The target is an Ig-like domain-containing protein from an unclassified Erwinia.

Target sequence: QVDDLEVAADGLSITGTGEPGASITVRDADGNVISLPGTVVGEDGNFTVSLNIPQTNGETLSVTQTDEAGNPSDPATVDAGDTTPPAQVDDLEVAADGLSITG

Starting nanobody binder, numbered sequentially along the chain: QVQLQESGGGLVQAGGSLRLSCAVSGSTISNFAFGWYRQAPGKQREFVASINGYGITVYRDSVKGRFTISRDNAKNTVYLQMNSLKPEDTAVYYCNAQDVRGYYDGGEYDYWGQGTQVTVSS

Every structure and binding outcome here comes from computation rather than experiment.

## Mutant 1

Q: Is Tyr54→Ser in the binder harmful or helpful to the complex?

A: Harmful, by prediction. In the CDR2 loop, Tyr54 rests against target Leu12, Asn52, Pro54, Ala87 and Gln88. The small serine holds none of them and the binder shifts, with new hydrogen bonds elsewhere apparently unable to compensate. The starting design stays.

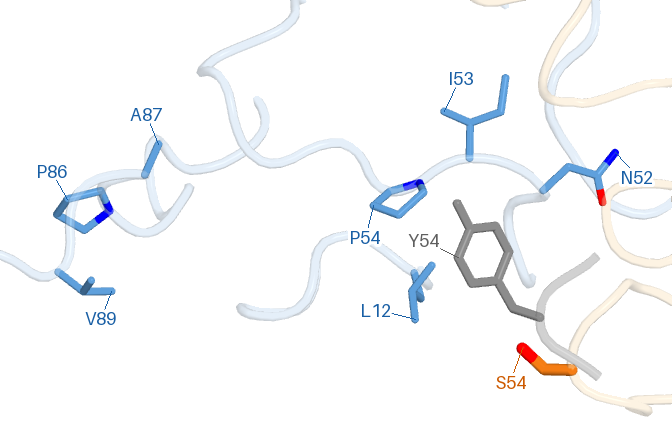
Tyr54→Ser near target Leu12, Pro54 and Ala87, with the old side chain gray, the new one orange and target residues blue. Only one of the repeated predictions is pictured each time, with dashes for its possible hydrogen bonds; the text goes by what most predictions agree on, which may be fewer bonds.

## Mutant 2

Q: What happens to binding if we go with Ala33→Val + Tyr103→Ile?

A: Predicted binding improves. Val33 in CDR1 settles against target Asn52, and Ile103 in CDR3 against target Asn32, where the old residues only grazed. Binder Asn52 also gains a hydrogen bond to target Asn52. The branched side chains may fit more snugly, though neither is tested alone. This becomes the best design so far.

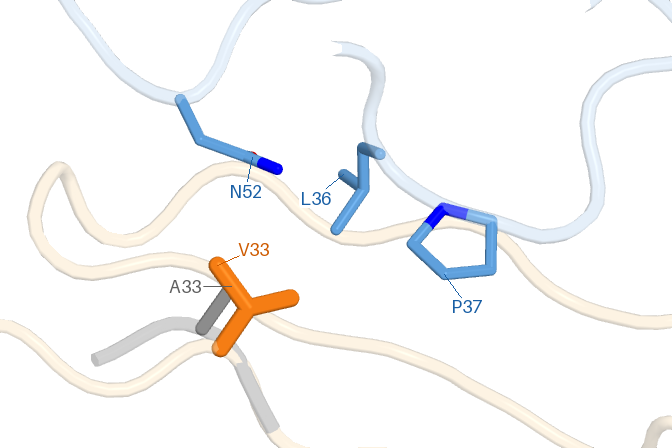
Ala33→Val beside target Leu36, Pro37 and Asn52.

## Mutant 3

Q: What happens to affinity when Gly53→Arg + Gly55→Asn is introduced?

A: Predicted affinity holds steady. Neither CDR2 glycine has a lasting contact in the best design so far. The binder shifts, but Arg53 only brushes target Asn52 and Asn55 finds no partner. Neither mutation is kept.

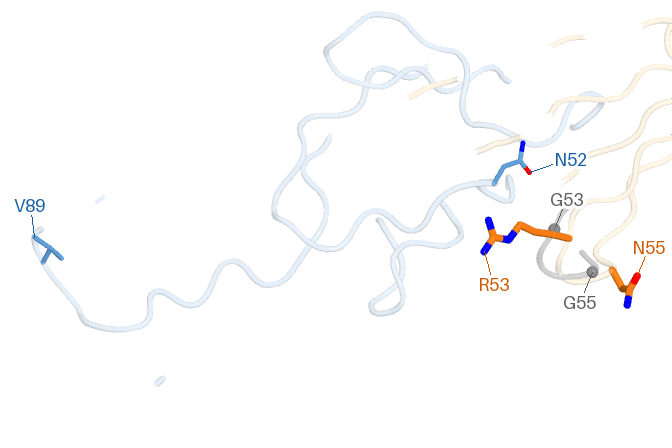
Gly53→Arg + Gly55→Asn with target Asn52 and Val89.

## Mutant 4

Q: How would you characterise the effect of Ile51→Phe + Arg101→Trp?

A: Unfavourable: modelled binding suffers. Trp101 in CDR3 reaches target Ile53, a contact arginine lacked, while CDR2 position 51 still only skims target Leu36. These contacts do not explain the loss, and both mutations are dropped.

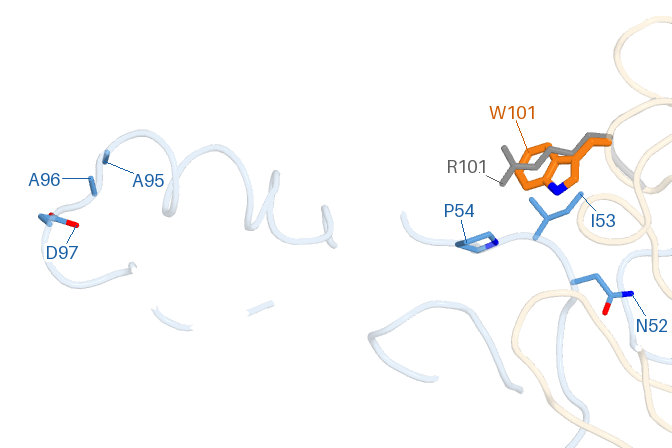
Arg101→Trp near target Asn52, Ile53 and Pro54.

## Mutant 5

Q: Does Tyr54→Ile + Arg101→Lys harm or help the complex?

A: It is predicted to harm it. Isoleucine loses the tyrosine's hold on target Leu12 and Pro54, while neither arginine nor lysine at 101 engages the target steadily. The missing ring is the likelier cause, and the pair is discarded.

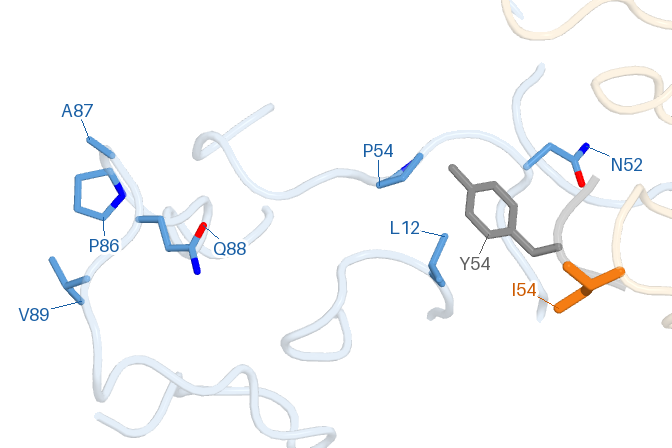
Tyr54→Ile near target Leu12, Pro54 and Gln88.

## Mutant 6

Q: What does Gly53→Ser do to binding?

A: Nothing really; computed binding is roughly unchanged. Like glycine, serine makes no stable contact here, so its hydroxyl seems to have nothing to offer the target. Gly53 stays.

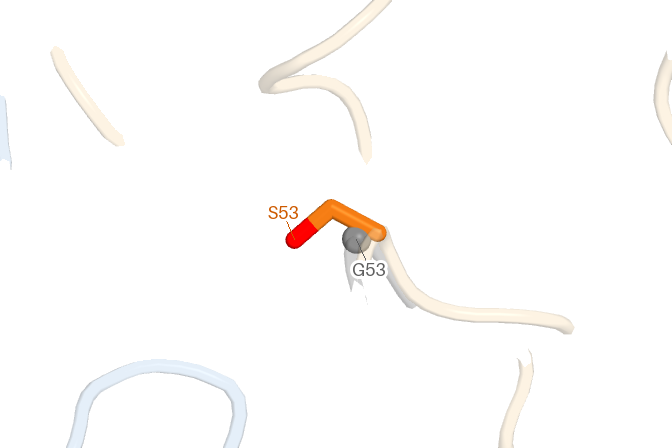
Gly53→Ser, with no target residue close enough to be drawn.

## Mutant 7

Q: How does affinity respond to Ile56→His?

A: Predicted affinity rises. Ile56 in CDR2 leans on target Leu36, whereas histidine lies against target Leu12 and Ser50 and hydrogen-bonds to that serine. A ring that can both pack and form hydrogen bonds probably suits this partly polar spot. His56 joins Val33 and Ile103 in the best design so far.

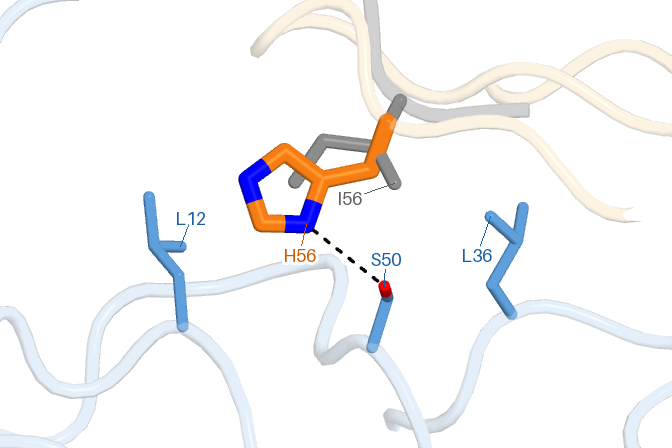
Ile56→His with target Leu12, Leu36 and Ser50.

## Mutant 8

Q: What is the effect of Tyr54→Leu + Thr57→Ser?

A: Strongly unfavourable: predicted binding suffers badly. Tyr54 now spans target Leu12, Pro54, Pro86, Ala87 and Gln88, and leucine trades them all for target Asn52. The binder moves, and its own Asn52 loses a hydrogen bond to the backbone of target Leu51. Position 57 remains marginal to target Leu36, so suspicion falls mainly on the leucine. Both are dropped.

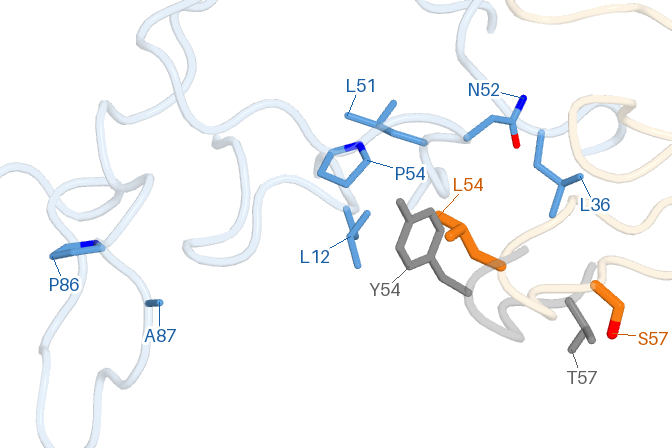
Tyr54→Leu + Thr57→Ser near target Leu12, Leu36, Asn52 and Pro54.

## Mutant 9

Q: Is Gly55→Leu harmful or helpful?

A: Neither; the prediction is roughly neutral. Leucine nestles against target Val89, which glycine hardly reaches, and binder Tyr104 gains a hydrogen bond to target Asp28. The added contacts bring no clear benefit, so Gly55 stays.

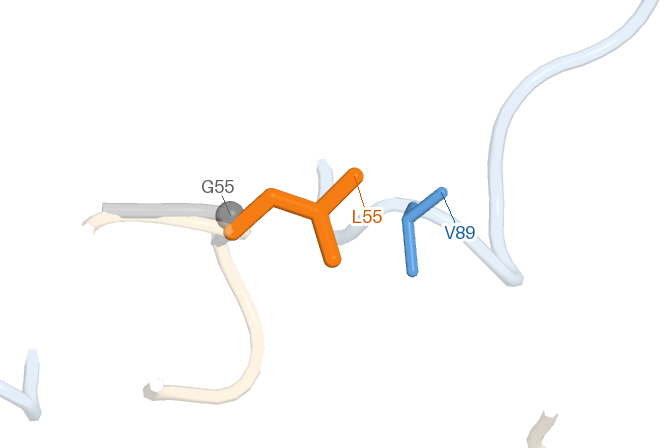
Gly55→Leu beside target Val89.

## Mutant 10

Q: What happens to binding with Val33→Pro + Ser50→Phe?

A: Predicted binding gets much weaker, and no reliable arrangement of the complex emerges. Beforehand, Val33 meets target Asn52, while binder Ser50 in CDR2 touches target Leu36 and hydrogen-bonds to the backbone of target Pro37. Proline might distort the backbone or phenylalanine might crowd the site; this mutant cannot say which. Neither is kept.

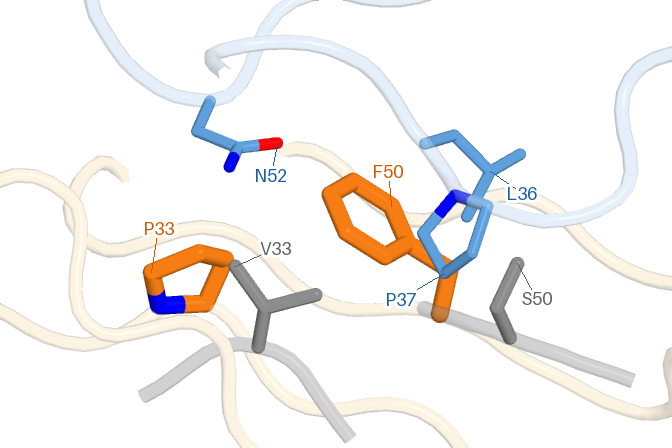
Val33→Pro + Ser50→Phe near target Leu36, Pro37 and Asn52.

## Mutant 11

Q: What happens to affinity when Val33→Ala + Gly53→Ser is introduced?

A: Predicted affinity falls. Alanine scarcely reaches target Asn52, and Ser53 loses glycine's faint contact with target Gln88 and Val89. Since Gly53→Ser alone was neutral in an earlier design, shrinking Val33 is the likelier cause. Both are set aside.

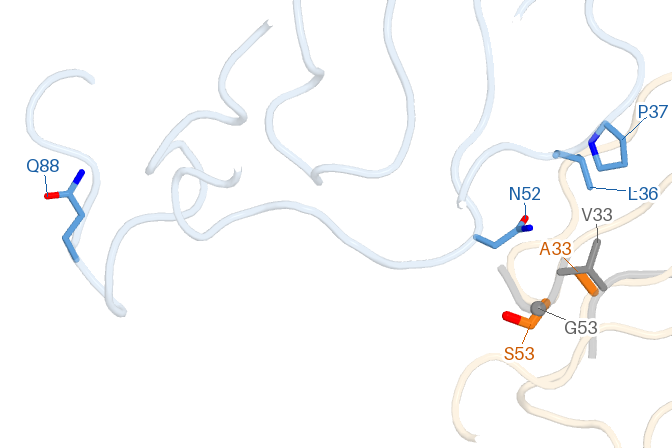
Val33→Ala + Gly53→Ser with target Leu36, Asn52 and Gln88.

## Mutant 12

Q: How would you characterise Tyr104→Phe?

A: Neutral: modelled binding is essentially unaltered. Either ring at this CDR3 position lies against target Ile53, which suggests the hydroxyl is dispensable. Binder Asn52 slips off target Leu36 at little apparent cost. Tyr104 stays.

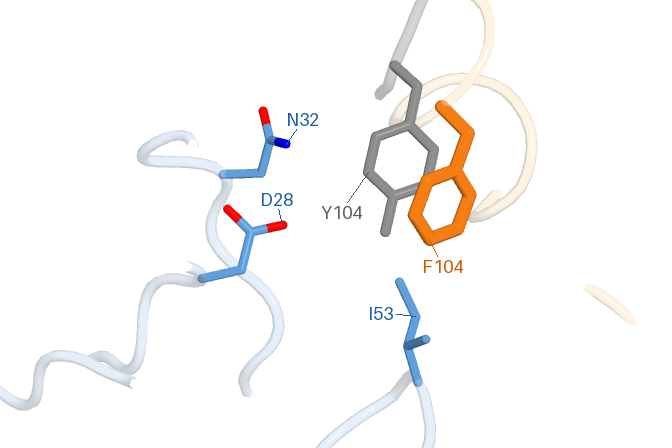
Tyr104→Phe near target Asp28, Asn32 and Ile53.

## Mutant 13

Q: Does Ser50→Phe + Gly55→Tyr harm or help the complex?

A: Neither, by prediction. Phe50 gives up the hydrogen bond but covers target Leu36 and Pro37, and Tyr55 reaches target Val89. Meanwhile binder Phe47, Asn52 and Tyr104 lose contact with target Pro37, Leu36 and Ile53, respectively. Gains and losses may cancel, and neither mutation is kept. That Phe50 is tolerated here points toward Pro33 as the trouble in mutant 10.

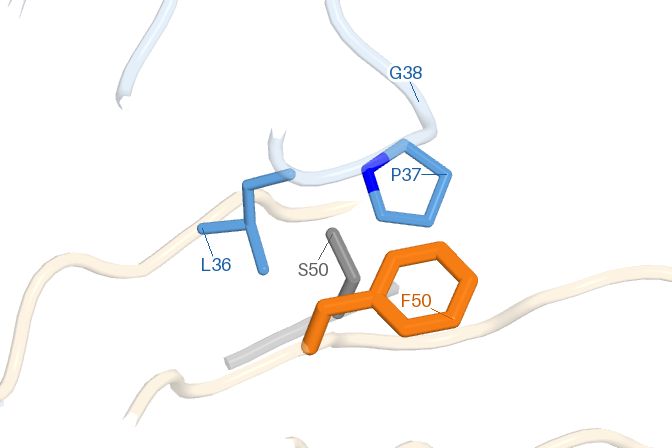
Ser50→Phe beside target Leu36, Pro37 and Gly38.

## Mutant 14

Q: What happens to binding if we go with Tyr54→Val?

A: Predicted binding gets weaker. Of the broad patch that tyrosine covers, valine only grazes target Leu12, and binder His56 loses that leucine too. The tyrosine may therefore also help seat its neighbour, and it stays.

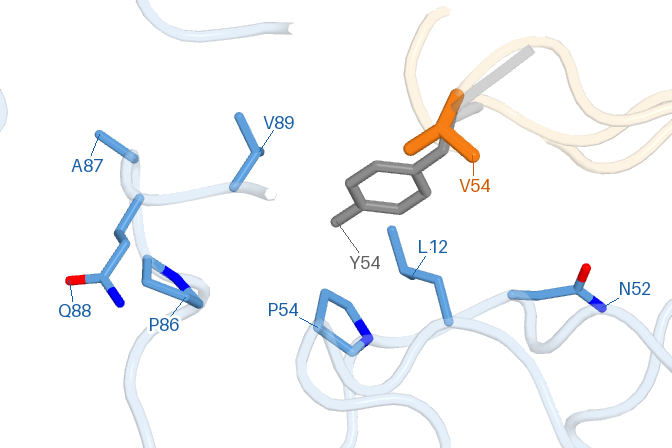
Tyr54→Val near target Leu12, Pro54 and Pro86.

## Mutant 15

Q: How does affinity respond to Tyr54→Ile on its own?

A: Predicted affinity falls. Isoleucine keeps target Leu12 but misses Pro54 and the stretch from Pro86 to Gln88. Binder His56 leaves target Leu12, and binder Asn52 loses its bond to the target Leu51 backbone. Hydrophobicity without reach seems insufficient, so Tyr54 remains.

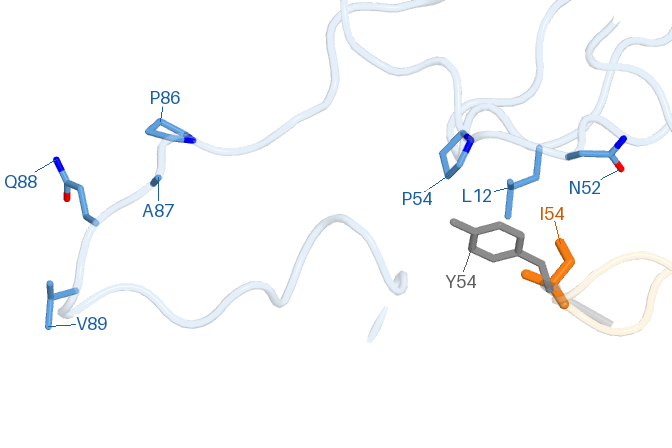
Tyr54→Ile with target Leu12, Pro54, Pro86 and Gln88.

## Mutant 16

Q: What is the effect of Ser50→Pro + Gly55→Asn?

A: Strongly unfavourable: predicted binding drops sharply. Pro50 touches target Leu36 and Pro37 without serine's hydrogen bond, framework Phe47 loses target Pro37, and Asn55 meets target Val89. Mutant 13 tolerated similar losses, so the contacts alone do not explain this; proline may strain the binder's strand. Both mutations are dropped.

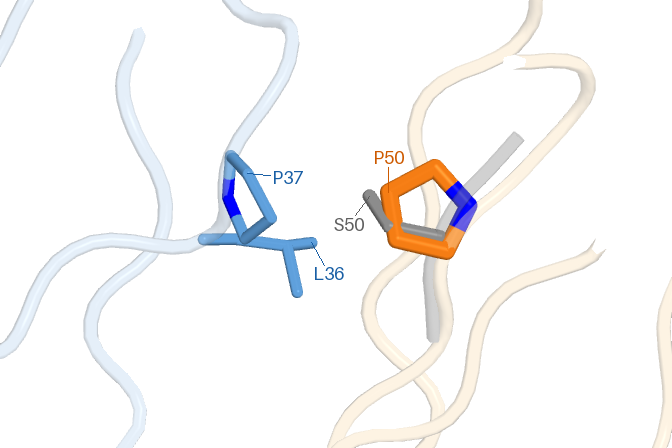
Ser50→Pro beside target Leu36 and Pro37.

## Mutant 17

Q: Is Tyr54→Phe + Thr57→Ala harmful or helpful?

A: Harmful, by prediction. Phenylalanine retains target Leu12 and Pro54 but loses Pro86 through Gln88, while position 57 stays peripheral. Binder Asn52 and His56 also lose target Leu36 and Leu12, respectively. Tyrosine's hydroxyl may supply the extra reach, though Ala57 could share the blame. Neither is kept.

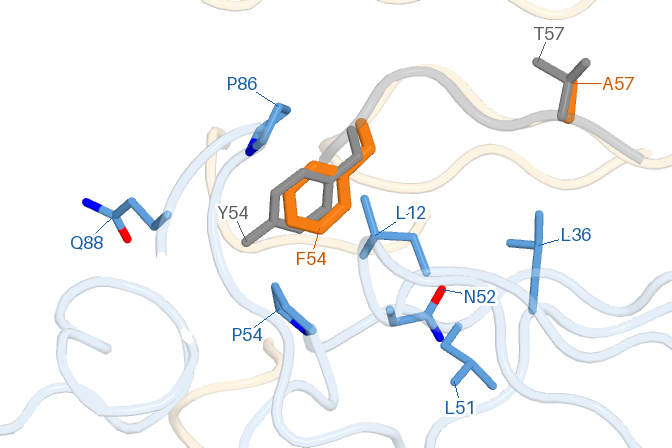
Tyr54→Phe + Thr57→Ala near target Leu12, Leu36, Pro54 and Gln88.

## Mutant 18

Q: What does Val33→Ala + Ser50→Asp do to binding?

A: Predicted binding gets weaker. Asp50 hydrogen-bonds to target Ser50 in place of the Pro37 backbone, and the binder shifts, with framework Tyr37 taking over target Pro37 from Phe47. Ala33 touches target Leu36 and Asn52, but binder Asn52 loses both its Leu36 contact and its bond to target Asn52. Either mutation could be responsible, and both are discarded.

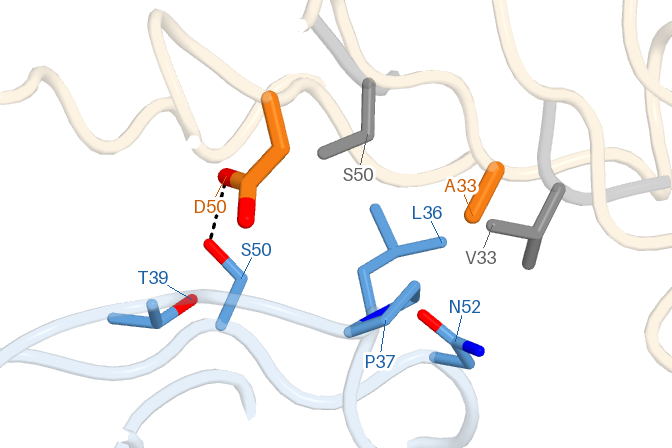
Val33→Ala + Ser50→Asp with target Leu36, Pro37, Ser50 and Asn52.

## What the target wants

The best design overall is mutant 7, carrying Ala33→Val + Ile56→His + Tyr103→Ile. It is predicted to bind far better than the start, with moderate confidence in the modelled interface.

Final sequence: QVQLQESGGGLVQAGGSLRLSCAVSGSTISNFVFGWYRQAPGKQREFVASINGYGHTVYRDSVKGRFTISRDNAKNTVYLQMNSLKPEDTAVYYCNAQDVRGIYDGGEYDYWGQGTQVTVSS

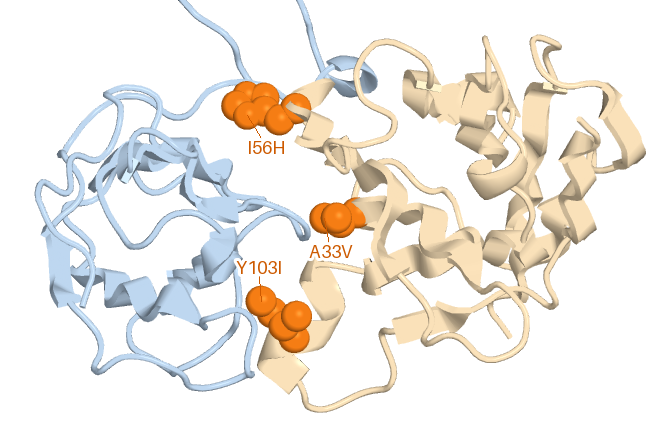
The whole final complex, with the target pale blue, the binder pale orange and side chains that differ from the start as orange spheres.

The predictions favour an interface centred on CDR2. Position 54 wants tyrosine, spanning target Leu12, Pro54 and Pro86 through Gln88; every mutant that replaces it fares worse. Position 56 prefers histidine to isoleucine, apparently for packing combined with a hydrogen bond to target Ser50. Binder Ser50 and Asn52 provide polar anchors to the target backbone at Pro37 and Leu51.

Around this core, the models favour Val33 against target Asn52 together with Ile103 against target Asn32, and accept either tyrosine or phenylalanine at 104 against target Ile53. Binder Phe47 and Val58 cover the target's Leu36 to Gly38 loop, Val100 meets target Ile53, and Ser30 and Asn31 hydrogen-bond to target Gln88, though no alternatives are tested at these positions.

Larger side chains at 53 and 55 bring no predicted gain. The predictions argue against small or aliphatic residues at 54 and, less firmly because they appear only in paired mutations, against returning to alanine at 33, aspartate at 50, and proline at either position.